# A nanobody against a DUF5376 family protein

The nanobody covered a mixed surface of helices, strands and loops on a DUF5376 family protein from Pseudomonadota, where aromatic side chains lay among charged ones. All structures and outcomes here were predicted by computation, and none was measured.

Target sequence: MEIKFTTRFVEVWHKRIHDIEFEYNTEPINALYCYLRELSYNLEFAKEILSQLDSNKLFDIDFSSSYWGVDITDDKFKIYSLMDENDTENQTTLTKHEFRTVIFEWIAFLKNPPNEGYEKLVSMN

Starting nanobody: QVQLVESGGGLVQAGGSLRLSCAASRSPYLPVVMGWYRQAPGKQRELVADIDVLGDTNYADSVKGRFTIARDNAKNTAYLQMNSLKPEDTAVYYCNAVLLTPSGEPLWGQGTQVTVSS

Numbering runs sequentially along each chain, without an antibody scheme. At the start, the binder's CDR1 reached from target W13 to Y67 and W68, CDR2 met target W13, K15 and Y41, and CDR3 lay along the target helix bearing Y33, C34, R37 and E38.

## Candidate 1: Y29->N and L100->F

With Y29->N in CDR1 and L100->F in CDR3, the candidate scored far below the starting design. Asparagine still touched target C34 but lost the tyrosine's packing against W68 and its hydrogen bond to N90. Phenylalanine kept target R37 and reached Y41, giving up Y33, C34 and E38. Either loss could have mattered.

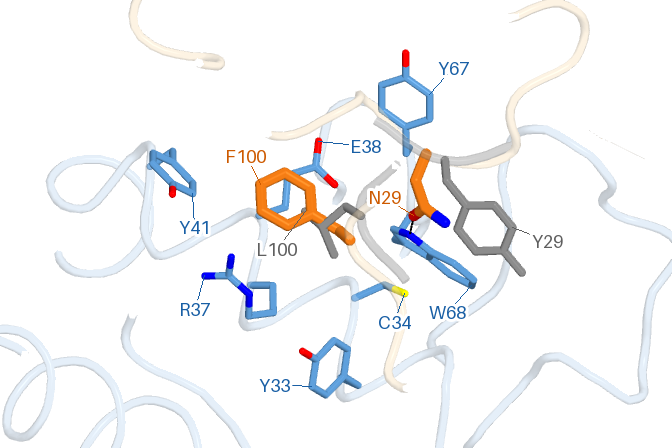
Binder Y29->N and L100->F, with old side chains gray, new ones orange, and target residues including C34, R37, Y41 and W68 blue. Each close-up shows one of several predicted models, with close polar atoms joined by dashes; the discussion ignores those that don't recur across predictions.

## Candidate 2: S27->W and V33->P

The CDR1 pair S27->W and V33->P scored below the start. Tryptophan settled against target Y67, which serine had only grazed, and proline stayed on target W13. However, the pose shifted, and despite new CDR1 contacts, binder V32 left target Y41 and binder D52 lost its salt bridge to target K15.

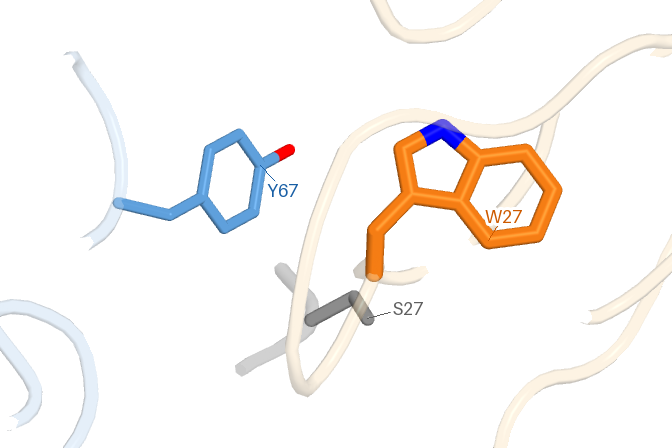
Binder S27->W beside target Y67.

## Candidate 3: V32->F and V53->D

Combining V32->F in CDR1 with V53->D in CDR2 scored far below the start. Both valines had rested on target Y41, and V32 also on target W13. No reliable pose emerged, so crowding by the ring or the cost of burying a carboxylate remained guesses.

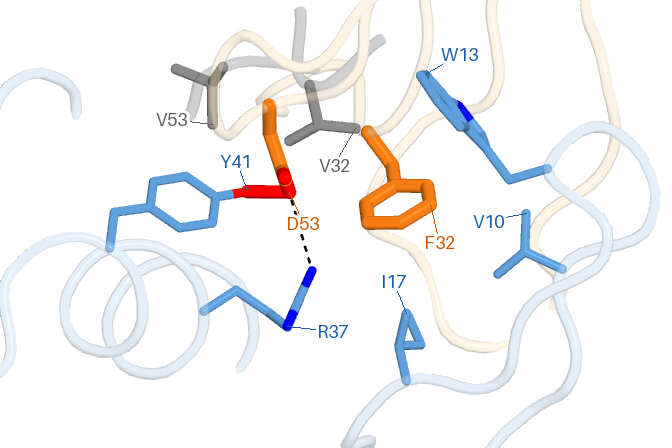
Binder V32->F and V53->D with target W13, R37 and Y41.

## Candidate 4: R26->Y and V33->I

R26->Y and V33->I, both in CDR1, scored about level with the start, which remained the running best. Tyrosine found no lasting contact to replace the arginine's hydrogen bond to the backbone of target M83. Isoleucine met target W13 as valine had. The hydrogen bond seemed dispensable, unless isoleucine offset its loss.

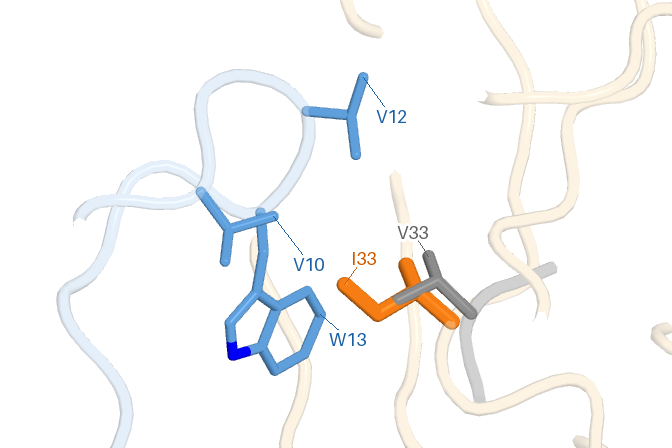
Binder V33->I with target V10, V12 and W13.

## Candidate 5: V33->N and T101->N

V33->N in CDR1 and T101->N in CDR3 scored above the start, giving a new running best. Binder N33 kept the packing against target W13 and added a hydrogen bond to it, while position 101 still only brushed target Y33 and C34. Binder Y37, N96 and V98 gained contacts with target H14, V12 and V10, respectively. A closer fit around W13 may have helped, though neither replacement was tested alone.

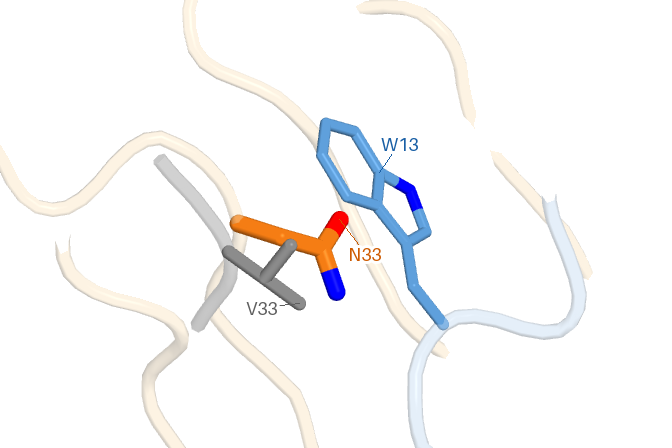
Binder V33->N beside target W13.

## Candidate 6: V32->D and G104->R

Adding V32->D in CDR1 and G104->R in CDR3 scored below the running best. Aspartate gained a salt bridge to target R37 and a hydrogen bond to Y41. Arginine paired with target D19 and bonded to Y33, but also approached the positive R8 and R37. Repulsion, or lost contacts along target V12 to H14, may have outweighed the new bonds.

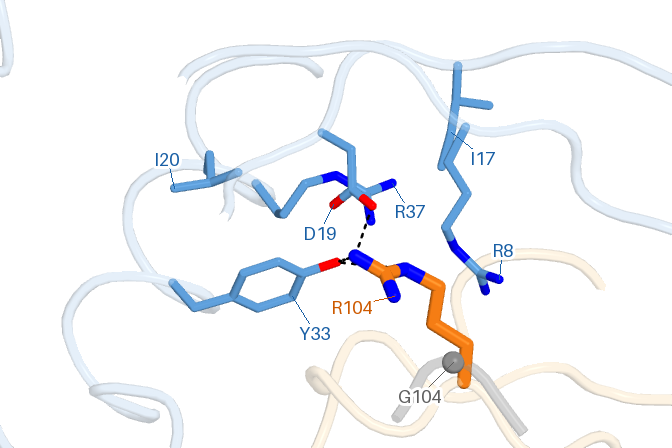
Binder G104->R with target R8, D19, Y33 and R37.

## Candidate 7: L30->N and V53->K

The candidate carrying L30->N in CDR1 and V53->K in CDR2 scored below the running best. Asparagine kept the leucine's contacts with target E38 and Y67 and hydrogen-bonded to E38, while lysine stayed on target Y41. Binder N96 lost target V12. These contacts explained little, although shedding water from two polar side chains may have been costly.

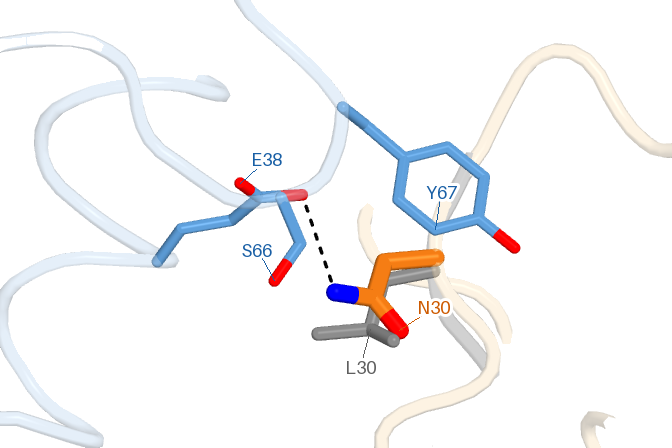
Binder L30->N with target E38, S66 and Y67.

## Candidate 8: D52->N and L54->I

Two CDR2 replacements, D52->N and L54->I, scored below the running best. Neutral asparagine lost both the salt bridge to target K15 and the packing against W13, whereas isoleucine retained target Y41. Contacts with target V10, V12 and H14 also went. The missing charge was the likelier cause.

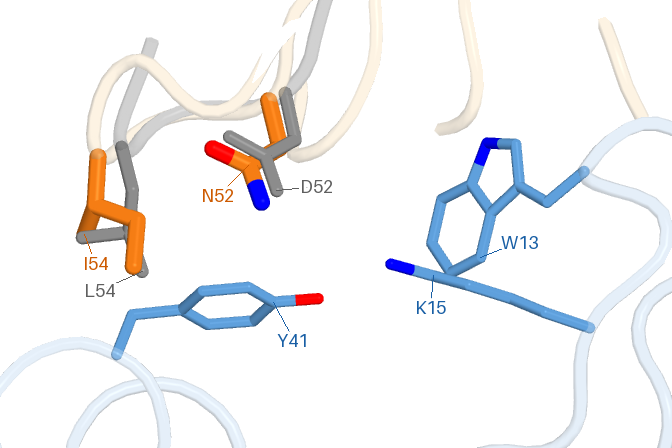
Binder D52->N and L54->I with target W13, K15 and Y41.

## Candidate 9: D52->W and L100->D

D52->W in CDR2 with L100->D in CDR3 scored far below the running best. Tryptophan touched target W13 but could form no salt bridge with K15. Aspartate bonded to target R37 and Y41 while surrendering the leucine's packing against C34 and E38. Binder N33 also came away from target W13. The new polar contacts apparently fell well short of compensating.

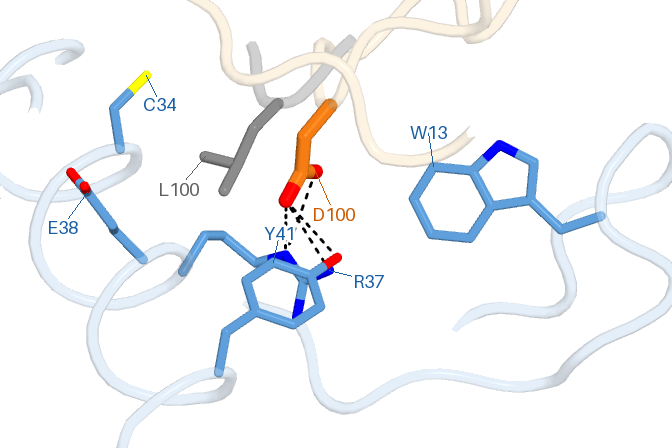
Binder L100->D with target C34, R37, E38 and Y41.

## Candidate 10: G104->L and P106->S

In CDR3, G104->L and P106->S scored above the running best, and both were carried forward. Leucine lay against target R8, which glycine had scarcely reached, and the backbone of binder P102 hydrogen-bonded to the same arginine. Serine largely released target V12, and the contacts that binder Y37, N96 and V98 had gained in candidate 5 disappeared. Covering the arginine's long side chain without adding positive charge plausibly outweighed these losses.

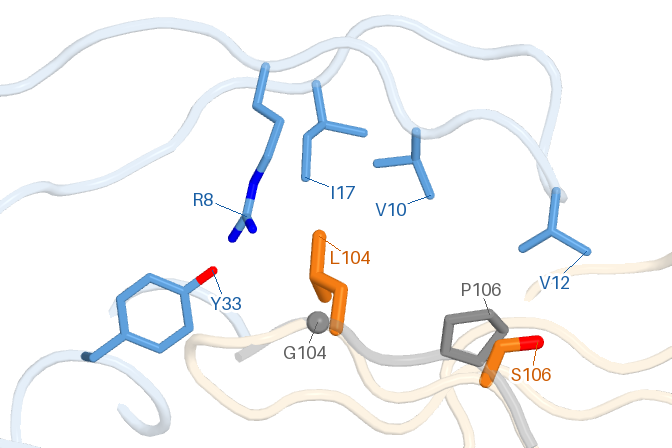
Binder G104->L and P106->S with target R8, V10, V12 and I17.

## Candidate 11: Y29->P and L54->Q

With Y29->P in CDR1 and L54->Q in CDR2, the design scored far below the running best. Proline lost the tyrosine's hydrogen bond to target N30 and its packing against C34 and W68, and binder R26 left target M83. Glutamine kept target Y41 and bonded to K15, so suspicion fell mainly on the missing ring.

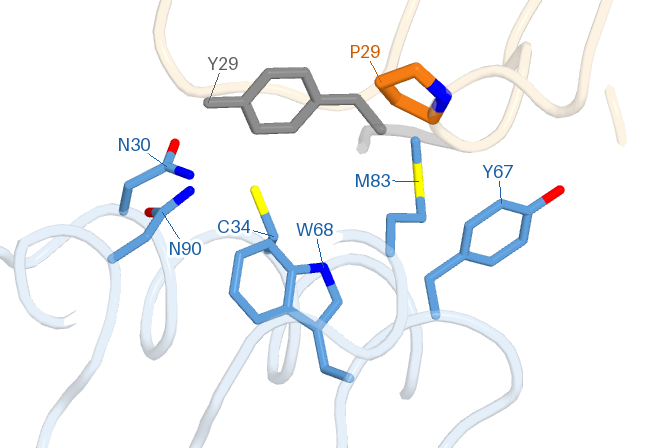
Binder Y29->P with target N30, C34, Y67 and W68.

## Candidate 12: Y29->R and S103->D

Y29->R in CDR1 and S103->D in CDR3 together scored below the running best. Arginine held target W68 but not N30 or C34, and aspartate, like serine, hardly reached target R8. CDR1 also lost target M83 and E38, despite gains elsewhere around target V12. Arginine seemed only a partial substitute for tyrosine.

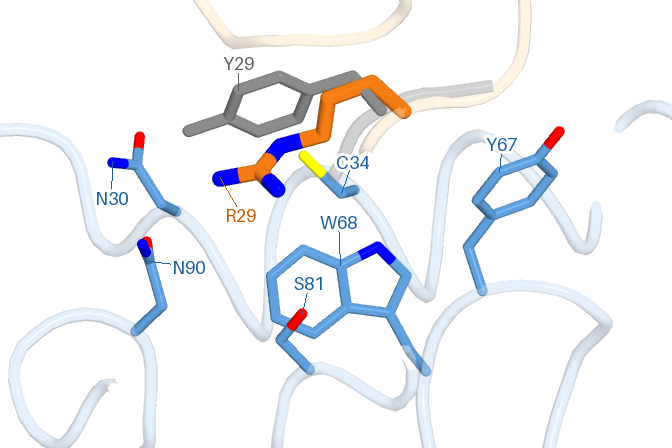
Binder Y29->R with target N30, C34 and W68.

## Candidate 13: N33->I and V53->D

Pairing N33->I in CDR1 with V53->D in CDR2 scored far below the running best. Isoleucine touched target W13 without the hydrogen bond, aspartate nearly lost target Y41, and binder D52 lost its bridge to target K15. Because I33 had been tolerated in candidate 4, a second carboxylate beside D52 looked more suspect.

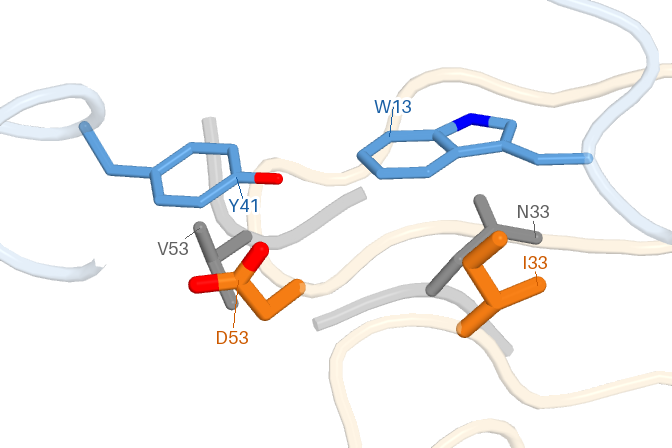
Binder N33->I and V53->D with target W13 and Y41.

## Candidate 14: N33->E and L54->F

The replacements N33->E in CDR1 and L54->F in CDR2 scored far below the running best. Glutamate preserved the packing and hydrogen bond with target W13, and phenylalanine stayed on target Y41. Yet binder D52 again lost its bridge to target K15, perhaps disturbed by the added charge or bulk.

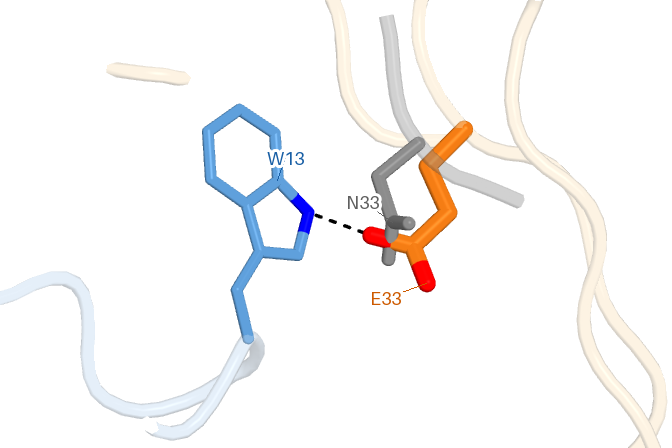
Binder N33->E beside target W13.

## Candidate 15: N33->A and L100->I

N33->A in CDR1 and L100->I in CDR3 scored above the running best, and both were kept. Alanine still rested against target W13, suggesting that the asparagine's hydrogen bond was not essential. Isoleucine retained target R37 and E38 and added Y41, possibly because branching nearer the backbone suited this helix. Either replacement could have supplied the gain.

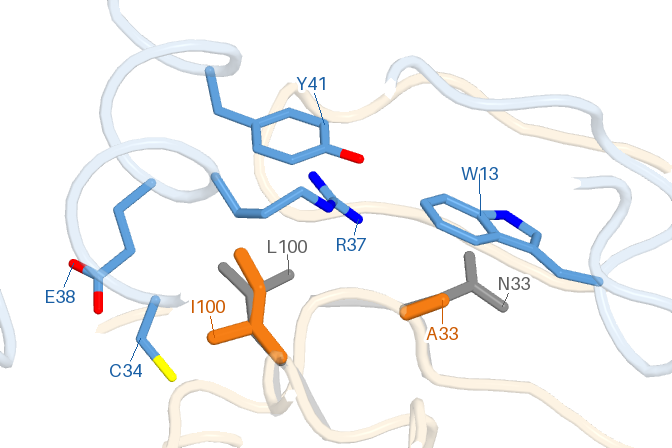
Binder N33->A and L100->I with target W13, R37, E38 and Y41.

## Candidate 16: I100->L and N101->T

Restoring two original CDR3 residues, I100->L and N101->T, scored below the running best. Leucine lost target Y41, and binder L30 slipped off target E38. Position 101 stayed peripheral with either side chain, which pointed toward isoleucine mattering without isolating it.

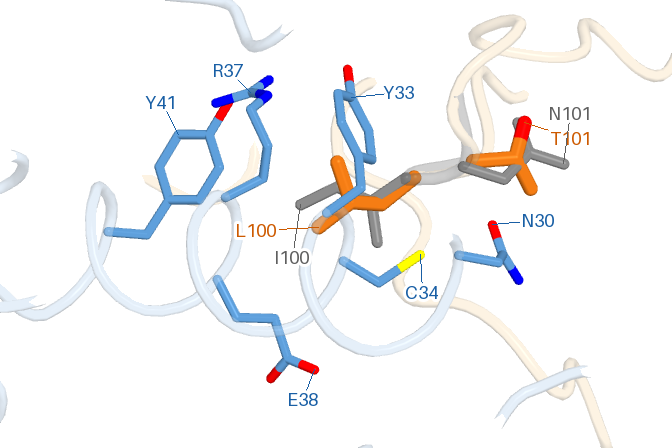
Binder I100->L and N101->T with target Y33, C34, R37, E38 and Y41.

## The final design and what the target wants

Candidate 15 was the overall best and scored far above the start, with a confidently predicted interface. It carried V33->A, L100->I, T101->N, G104->L and P106->S.

Final nanobody: QVQLVESGGGLVQAGGSLRLSCAASRSPYLPVAMGWYRQAPGKQRELVADIDVLGDTNYADSVKGRFTIARDNAKNTAYLQMNSLKPEDTAVYYCNAVLINPSLESLWGQGTQVTVSS

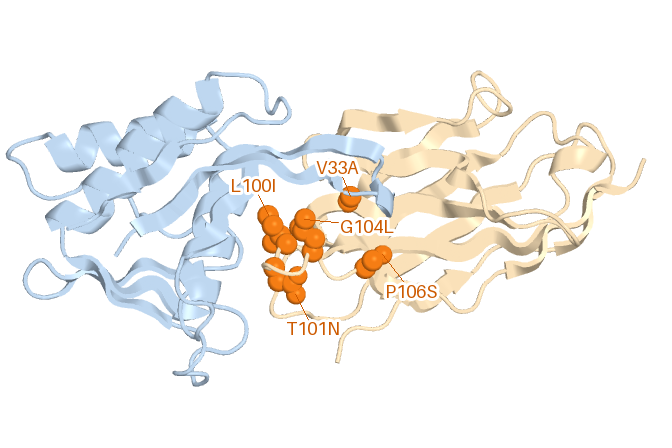
The final complex, with the target pale blue, the binder pale orange and side chains that differ from the start as orange spheres.

The predictions favored aliphatic side chains at binder positions 32, 53, 54 and 100 around target Y41, with isoleucine at 100 also covering target R37 and E38. They favored a small, uncharged residue at 33 against target W13, leucine at 30 against target E38 and Y67, and leucine at 104 against target R8 and I17. The apparent anchors were binder Y29, spanning target N30, C34 and W68, and binder D52, paired with target K15.

Since replacements came in pairs, these preferences remained inferences. The predictions disfavored designs that removed binder Y29, broke the bridge to target K15, or put charge at binder positions 32, 33, 53, 100 or 104. Extra hydrogen bonds and salt bridges were, by themselves, poor guides to predicted binding.